User: What surface does this nanobody cover on its target, an archaeal DUF35 domain-containing protein?

Target: MTDTQDGSYDAFLDALEAGDGYYYECSNGHALVPPRRVCPHCGDRELERVTLPETGELVTHTTVAVPTPQFEDDAPYVTAIATFGSVKLTGILQNVDPSDVEIGQEVTVAVESAETTDERTITFHPHD

Starting nanobody: EVQLVESGGGVVQPGGSLRLSCAASGFTFVLRNMYWYRQAAGIERELIARIDILGDTDYVDSVKGRFTISRDNSENTMYLQMNSLRAEDTGLYYCAKDEGAFYDGEPDIWGQGTLVTVSS

Predicted complex (target, then binder):
């Protein structure tokens, strides 16, 4: 849980949507992510905000071929992990045929919202 | 609204087995690492098992070889198969999800728990 506000996950998503994505680095050089405000490695509270790079590198992925019981769309989709600077993000890889996905490929990141839910989801897109 | 609902707890003899379920809704289940914690009376919750978005699992030593965490992304459900139960496994078992888009994040929301009692 966050302690008081401006490091919330929603604030991170707002910033990412605006092109101002970020994470934290403690004075000892360890990376940490919102909502954390204390380094889990060394306890340092002196944090510097680090700009999240606009592109990242695909680390791994898995294809989900079966729709969830909550949704009726029948589409395979690709869940993925991508490294942006010193942190790993999770999201849905879009605009790519699952058979064409390559580990190490460059991706950009976006935030997707559905009108019928309040949840925002990270999406990745191939960077040509 | 995020909901995590545990079920499958009950009373069992030492050496017995139970299977716990965690039904999840209100978030994108496939994109979250999931966790089982347990809490004995008067003690802080302890992590016992984690399953990430890739299906890779980690366990604390005290349950390795006896407990198996799994997930079914098509049913938005996580499971804990508990075999060879011991009296010290008695406690309230919680499922949890991590927050958001960070693979290396930490749990943010917890279920209400399901009680497991191992008694001779």
């Amino acid at each position: 849980m966050t302690d008081t506000q401006d490091g919330s996950y929603d604030a991170f998503l707002d910033a990412l949507e605006a092109g101002d994505g970020y994470y934290y680095e403690c004075s000892n050089g360890h990376a940490l992510v919102p909502p954390r405000r204390v380094c889990p490695h060394c306890g340092d509270r002196e944090l510097e905000r680090v700009t999240l790079p606009e592109t990242g590198e695909l680390v791994t992925h898995t294809t989900v071929a079966v729709p969830t019981p909550q949704f009726e769309d029948d589409a395979p989709y690709v869940t993925a992990i991508a490294t942006f600077g010193s942190v790993k993000l999770t999201g849905i890889l879009q605009n790519v045929d699952p058979s064409d996905v390559e580990i190490g490929q460059e991706v950009t990141v976006a935030v997707e919202s559905a009108e019928t839910t309040d949840e925002r989801t990270i999406t990745f897109h191939p960077h040509d | 609204e995020v909901q995590l609902v545990e079920s499958g707890g009950g009373v069992v003899q030492p050496g017995g087995s139970l299977r716990l379920s965690c039904a999840a809704s209100g978030f994108t289940f496939v994109l979250r690492n999931m966790y089982w914690y347990r809490q004995a009376a008067g003690i802080e919750r302890e992590l016992i098992a984690r399953i990430d978005i890739l299906g890779d699992t980690d366990y604390v030593d005290s349950v390795k070889g006896r407990f198996t965490i799994s997930r079914d992304n098509s049913e938005n459900t996580m499971y804990l198969q508990m075999n060879s139960l011991r009296a010290e496994d008695t406690g309230l078992y919680y499922c949890a999800k991590d927050e958001g888009a960070f693979y290396d994040g930490e749990p943010d929301i917890w279920g209400q728990g399901t009680l497991v009692t191992v008694s001779s």

Reply: It covers a patch of beta strands with adjoining loops and part of a helix. All structures and outcomes here are computed, not measured. Numbering runs sequentially along each chain, without an antibody scheme. Each round starts from the parent, the best design so far.

User: What does Y103K do?

Reply: The calculation disfavors Y103K, so it is dropped. In CDR3, the binder's Tyr103 lies against target Ile81, Lys88 and Thr90, and hydrogen-bonds backbone to backbone with Lys88. Lysine only grazes Lys88 and Thr90. Losing the ring's packing probably hurts, as may putting a positive charge beside another.

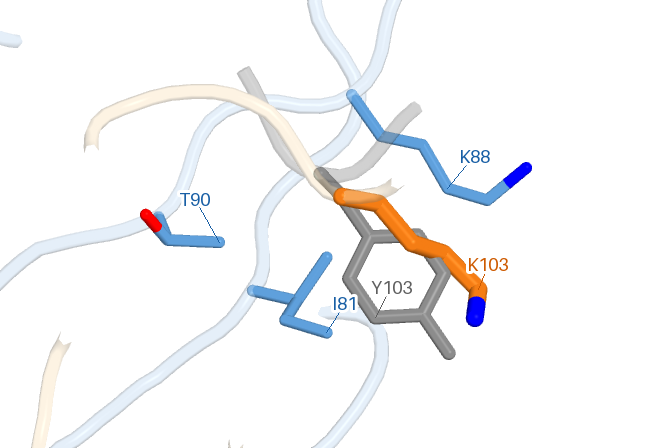
Y103K near target Ile81, Lys88 and Thr90, with the old side chain gray, the new one orange and target residues blue. These views use one predicted model apiece and draw its polar contacts as dashes; some don't hold up in repeat predictions, and the text doesn't count them.

User: And I53L+D104E?

Reply: This pair comes out about level, and the parent stays. In CDR2, leucine rests on target Ile81 and Thr90 just as isoleucine does. In CDR3, the longer Glu104 forms a salt bridge with target Lys88, which aspartate hardly reaches, yet the pair gains nothing overall.

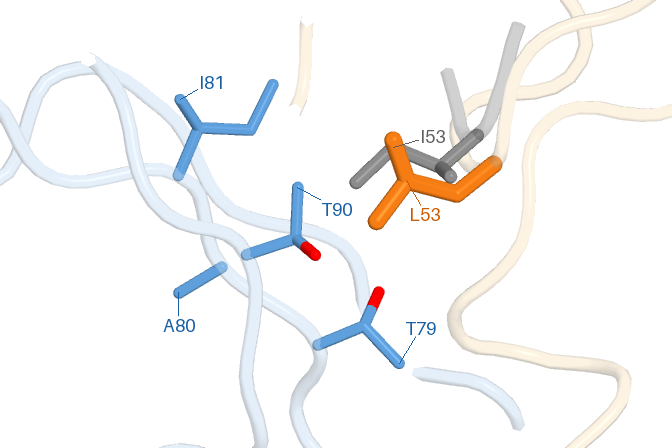
I53L with target Thr79, Ala80, Ile81 and Thr90.

User: What about D108S?

Reply: The calculation is indifferent to D108S, which is not kept. The binder's Asp108, in CDR3, has no lasting target contact, and serine just brushes target Asp6. Elsewhere, CDR1 gains backbone hydrogen bonds while the binder's Glu106 loses its salt bridge to target Arg36, changes that may offset each other.

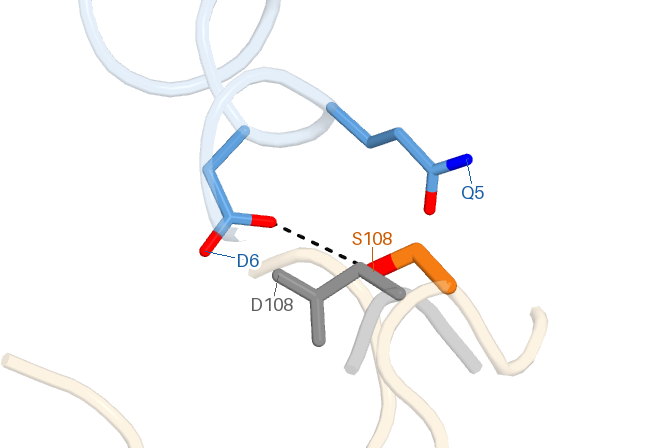
D108S with target Gln5 and Asp6.

User: How does E106W fare?

Reply: E106W makes little difference and is set aside. This CDR3 position trades its salt bridge with target Arg36 for packing against target Pro40. Either the bridge matters little or the new contacts compensate.

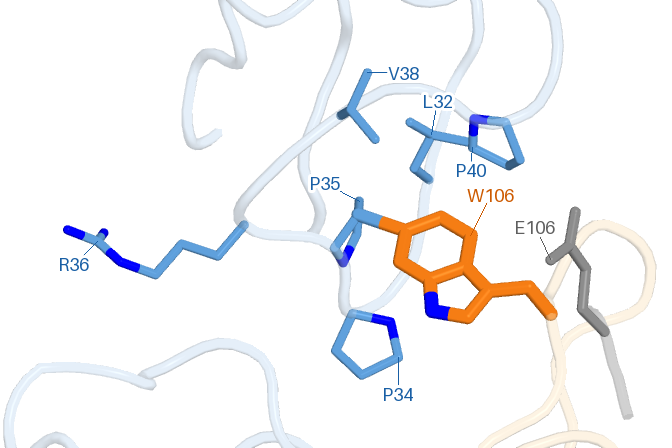
E106W with target Pro34, Arg36 and Pro40.

User: What happens with T28I?

Reply: T28I is neither favored nor disfavored, so threonine stays. In CDR1, Thr28 hydrogen-bonds to target Glu119 through both backbone and side chain. Isoleucine keeps the backbone bond and nestles against target Phe71 and Glu119, perhaps making up for the missing hydroxyl.

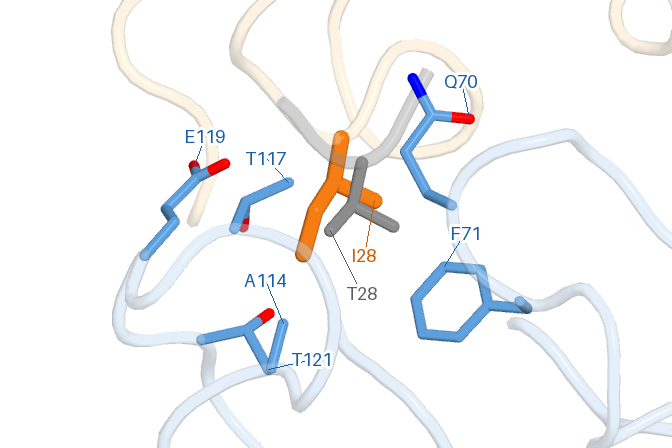
T28I with target Gln70, Phe71 and Glu119.

User: And G26R?

Reply: G26R roughly ties with the parent and is not adopted. The binder's Gly26, in CDR1, only skims target Glu119. Arginine could in principle pair with that acid, but it finds no steady partner.

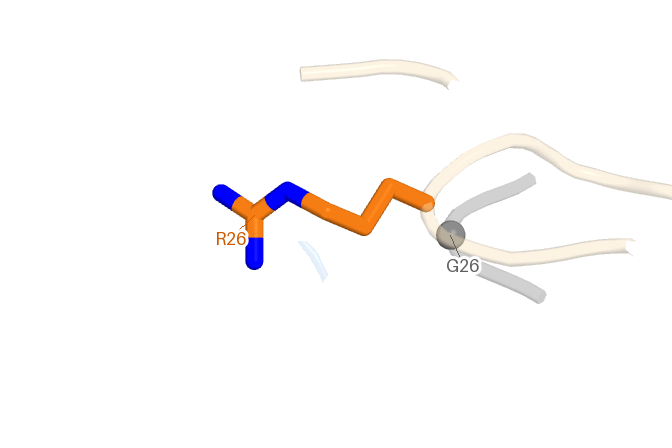
G26R, with no target residue close enough to draw.

User: What comes of G100L+D108I?

Reply: The calculation strongly disfavors this CDR3 pair, and the parent stands. The binder's Gly100 lightly touches target Tyr9 and Thr90, while its Asp108 holds no steady contact. The variant cannot be placed reliably on the target, so no new contacts explain the result. Leucine may crowd the site or disturb a turn that needs glycine, but neither swap is tested alone.

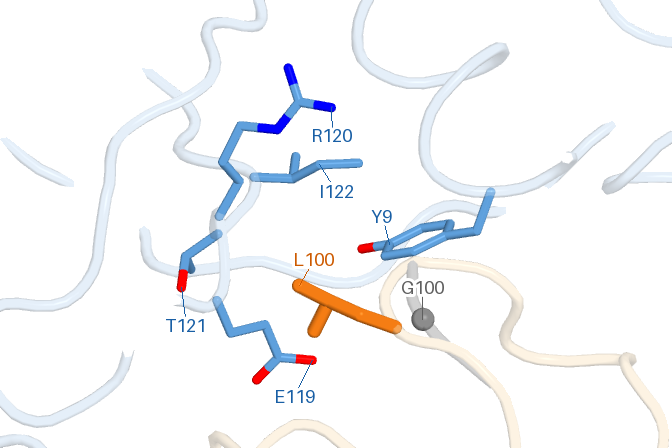
G100L with target Tyr9, Glu119, Thr121 and Ile122.

User: What does A101Q do?

Reply: A101Q is favored by the calculation and becomes the parent. In CDR3, Ala101 sits against target Tyr9 and Ile122, its backbone hydrogen-bonded to target Tyr9 and Thr90. Glutamine retains those bonds, packs against target Thr121 and Ile122, and adds side-chain hydrogen bonds to the backbone of Thr90 and Ile122. Its amide reaches polar groups that a methyl cannot satisfy, which probably explains the gain. CDR1 also picks up contacts with target Gln70, Phe71 and Thr121.

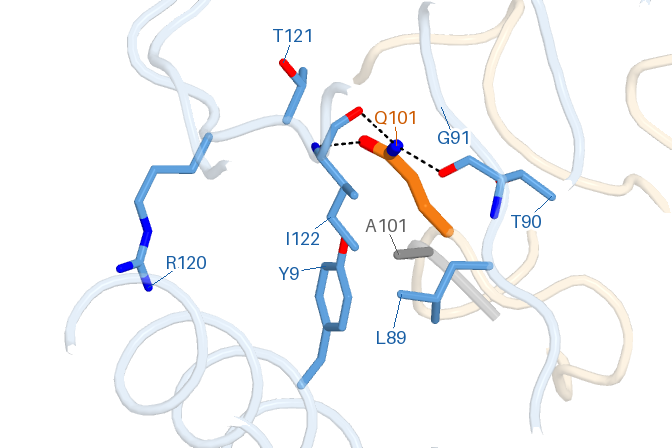
A101Q with target Tyr9, Thr90, Thr121 and Ile122.

User: How about E99S?

Reply: E99S leaves the prediction about the same and is not carried forward. The binder's Glu99, in CDR3, leans on target Tyr9 and Pro34, which the shorter serine scarcely reaches. That packing seems dispensable in this parent.

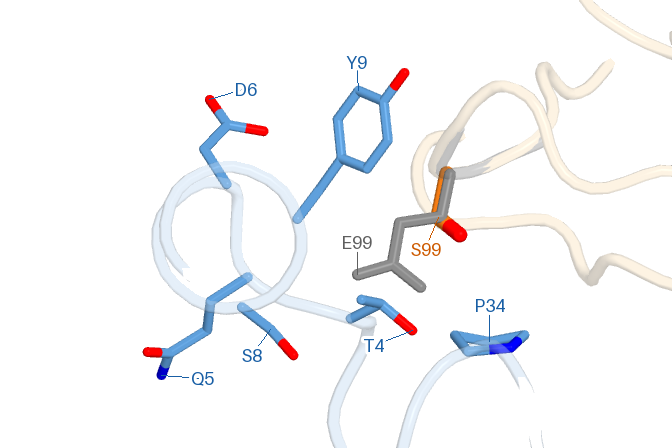
E99S with target Asp6, Tyr9 and Pro34.

User: And P107R+D108H?

Reply: This round is a draw, leaving the parent in place. In CDR3, histidine removes the binder's Asp108 charge, which in this parent lies near target Asp6. However, replacing the binder's unengaged Pro107 puts an arginine near target Arg36. One repulsion may simply replace another.

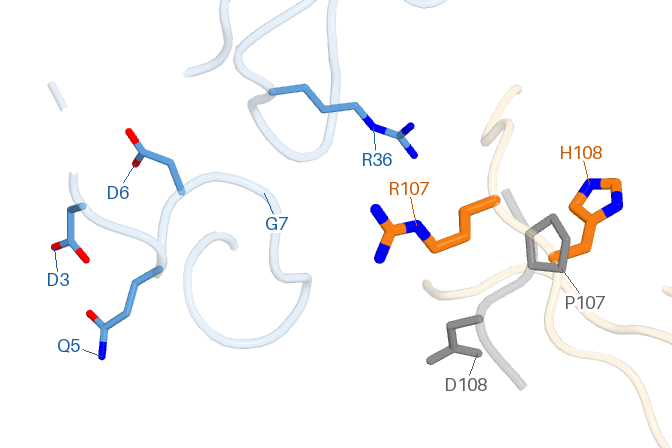
P107R+D108H with target Asp3, Asp6 and Arg36.

User: What does L54F change?

Reply: The calculation shows no real preference, so leucine remains. In CDR2, Leu54 covers target Thr60, Thr62 and Ile81. Phenylalanine also spreads over target His61, Thr79 and Ala80, but the wider footprint brings no stronger predicted binding.

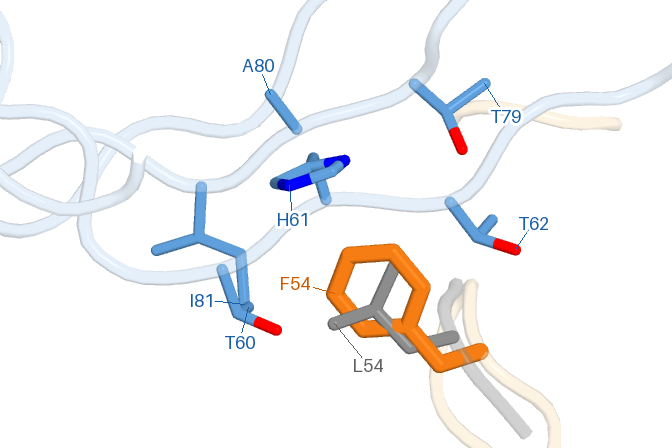
L54F with target Thr60, His61, Thr62 and Ile81.

User: How does E106S do?

Reply: E106S is about neutral and is left out. Serine gives up the salt bridge and keeps only a glancing contact with target Arg36. Together with the tryptophan result, this suggests the binder does not depend on a bridge from position 106.

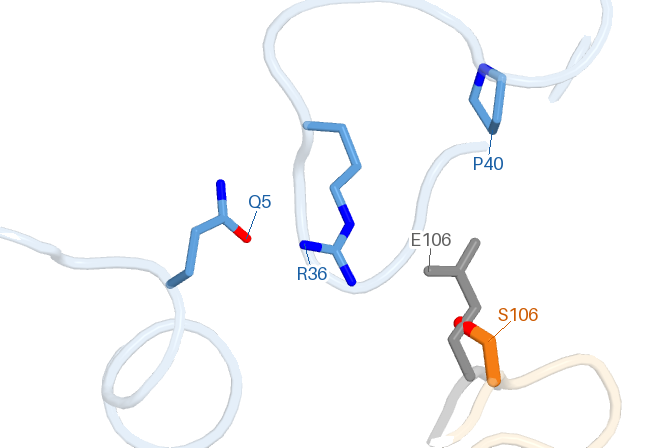
E106S with target Gln5, Arg36 and Pro40.

User: What about R32Y+E106Q?

Reply: The calculation favors R32Y+E106Q, and both swaps join A101Q in the parent. The binder loses the salt bridges from its Arg32, in CDR1, to target Glu119 and from its Glu106 to target Arg36. The new tyrosine only grazes target Tyr9 and Glu119, and the glutamine has no stable contact, so their own contacts do not explain the gain.

The benefit may be indirect. The binder's Glu99 now pairs with target Arg36 and leaves target Tyr9, its Val30 shifts from target Phe71 to Thr79, and its Ile53 settles against target Ile81. Neither swap can be credited alone.

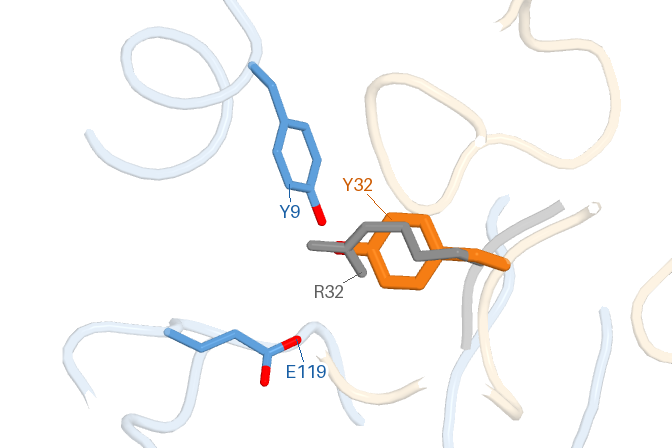
R32Y with target Tyr9 and Glu119.

User: What happens with F27S+T28S?

Reply: This CDR1 pair is disfavored by the calculation and discarded. In the parent, the binder's Phe27 backbone hydrogen-bonds to target Gln70, while its Thr28 touches target Phe71 and bonds to Glu119. The serines exchange partners: Ser27 bonds to target Glu119 and Ser28 rests on target Gln70. Packing on target Thr79, Val66 and Pro34 is lost too. The smaller side chains may let the loop slip, though their separate effects are unknown.

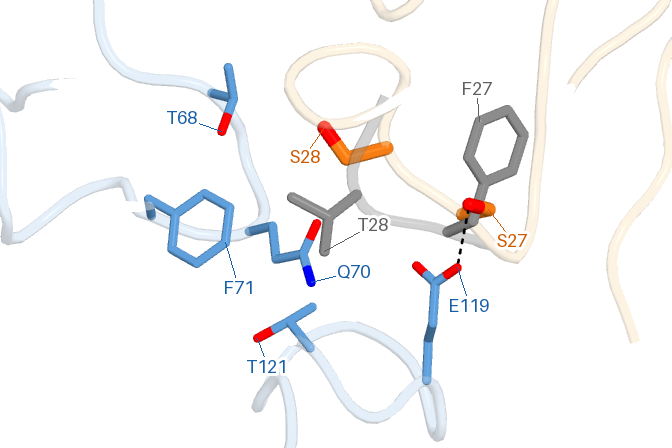
F27S+T28S with target Gln70, Phe71 and Glu119.

User: And F27N+F102L?

Reply: The calculation disfavors F27N+F102L, so the parent is retained. In CDR3, Phe102 occupies a hydrophobic site formed by target Tyr9, Phe12, Val33, Pro34 and Leu89, of which leucine reaches only Tyr9 and Val33. Meanwhile, the backbone bond from binder position 27 moves from target Gln70 to Glu119, and the binder's Thr28 loses its own backbone bond there. An underfilled site is a plausible cause, but the CDR1 change may contribute.

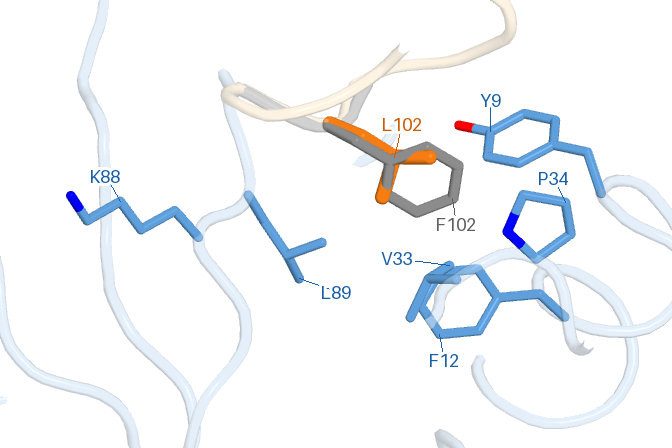
F102L with target Tyr9, Phe12, Val33, Pro34 and Leu89.

User: Which design is best overall?

Reply: The design carrying R32Y+A101Q+E106Q, which is favored over the start and has a confidently predicted interface.

Final sequence: EVQLVESGGGVVQPGGSLRLSCAASGFTFVLYNMYWYRQAAGIERELIARIDILGDTDYVDSVKGRFTISRDNSENTMYLQMNSLRAEDTGLYYCAKDEGQFYDGQPDIWGQGTLVTVSS

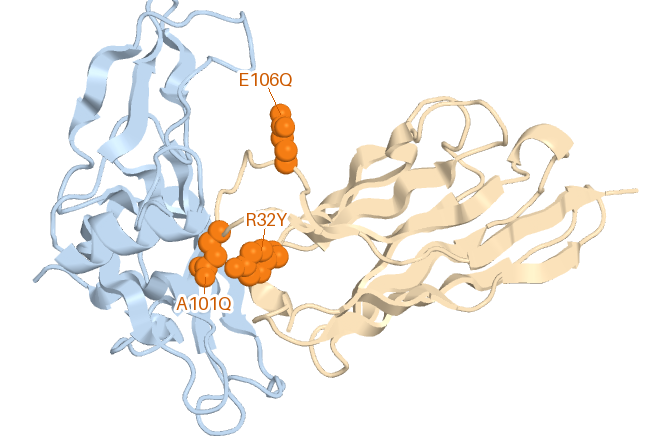
The whole final complex, with the target pale blue, the binder pale orange and the R32Y+A101Q+E106Q side chains as orange spheres.

User: What does this target want from a binder?

Reply: The predictions favor a CDR3 whose backbone pairs with the target strand at Lys88 and Thr90. On the binder, they prefer glutamine at 101 to reach target backbone groups, and aromatic rings at 102 for the hydrophobic site and at 103 to cover target Ile81, Lys88 and Thr90. The evidence for 102 comes from a paired swap.

Around this core, the binder's nonpolar Val30, Leu31, Ile53 and Leu54 cover the target's strands, and its Phe27 and Thr28 engage the loops at target Gln70, Phe71 and Glu119. Tyrosine at binder position 32 and glutamine at 106 are favored together.

The predictions argue against lysine at binder position 103, the pairs that replace Phe27 with a small polar residue, and G100L+D108I. An extra salt bridge or a broader footprint does not reliably improve predicted binding.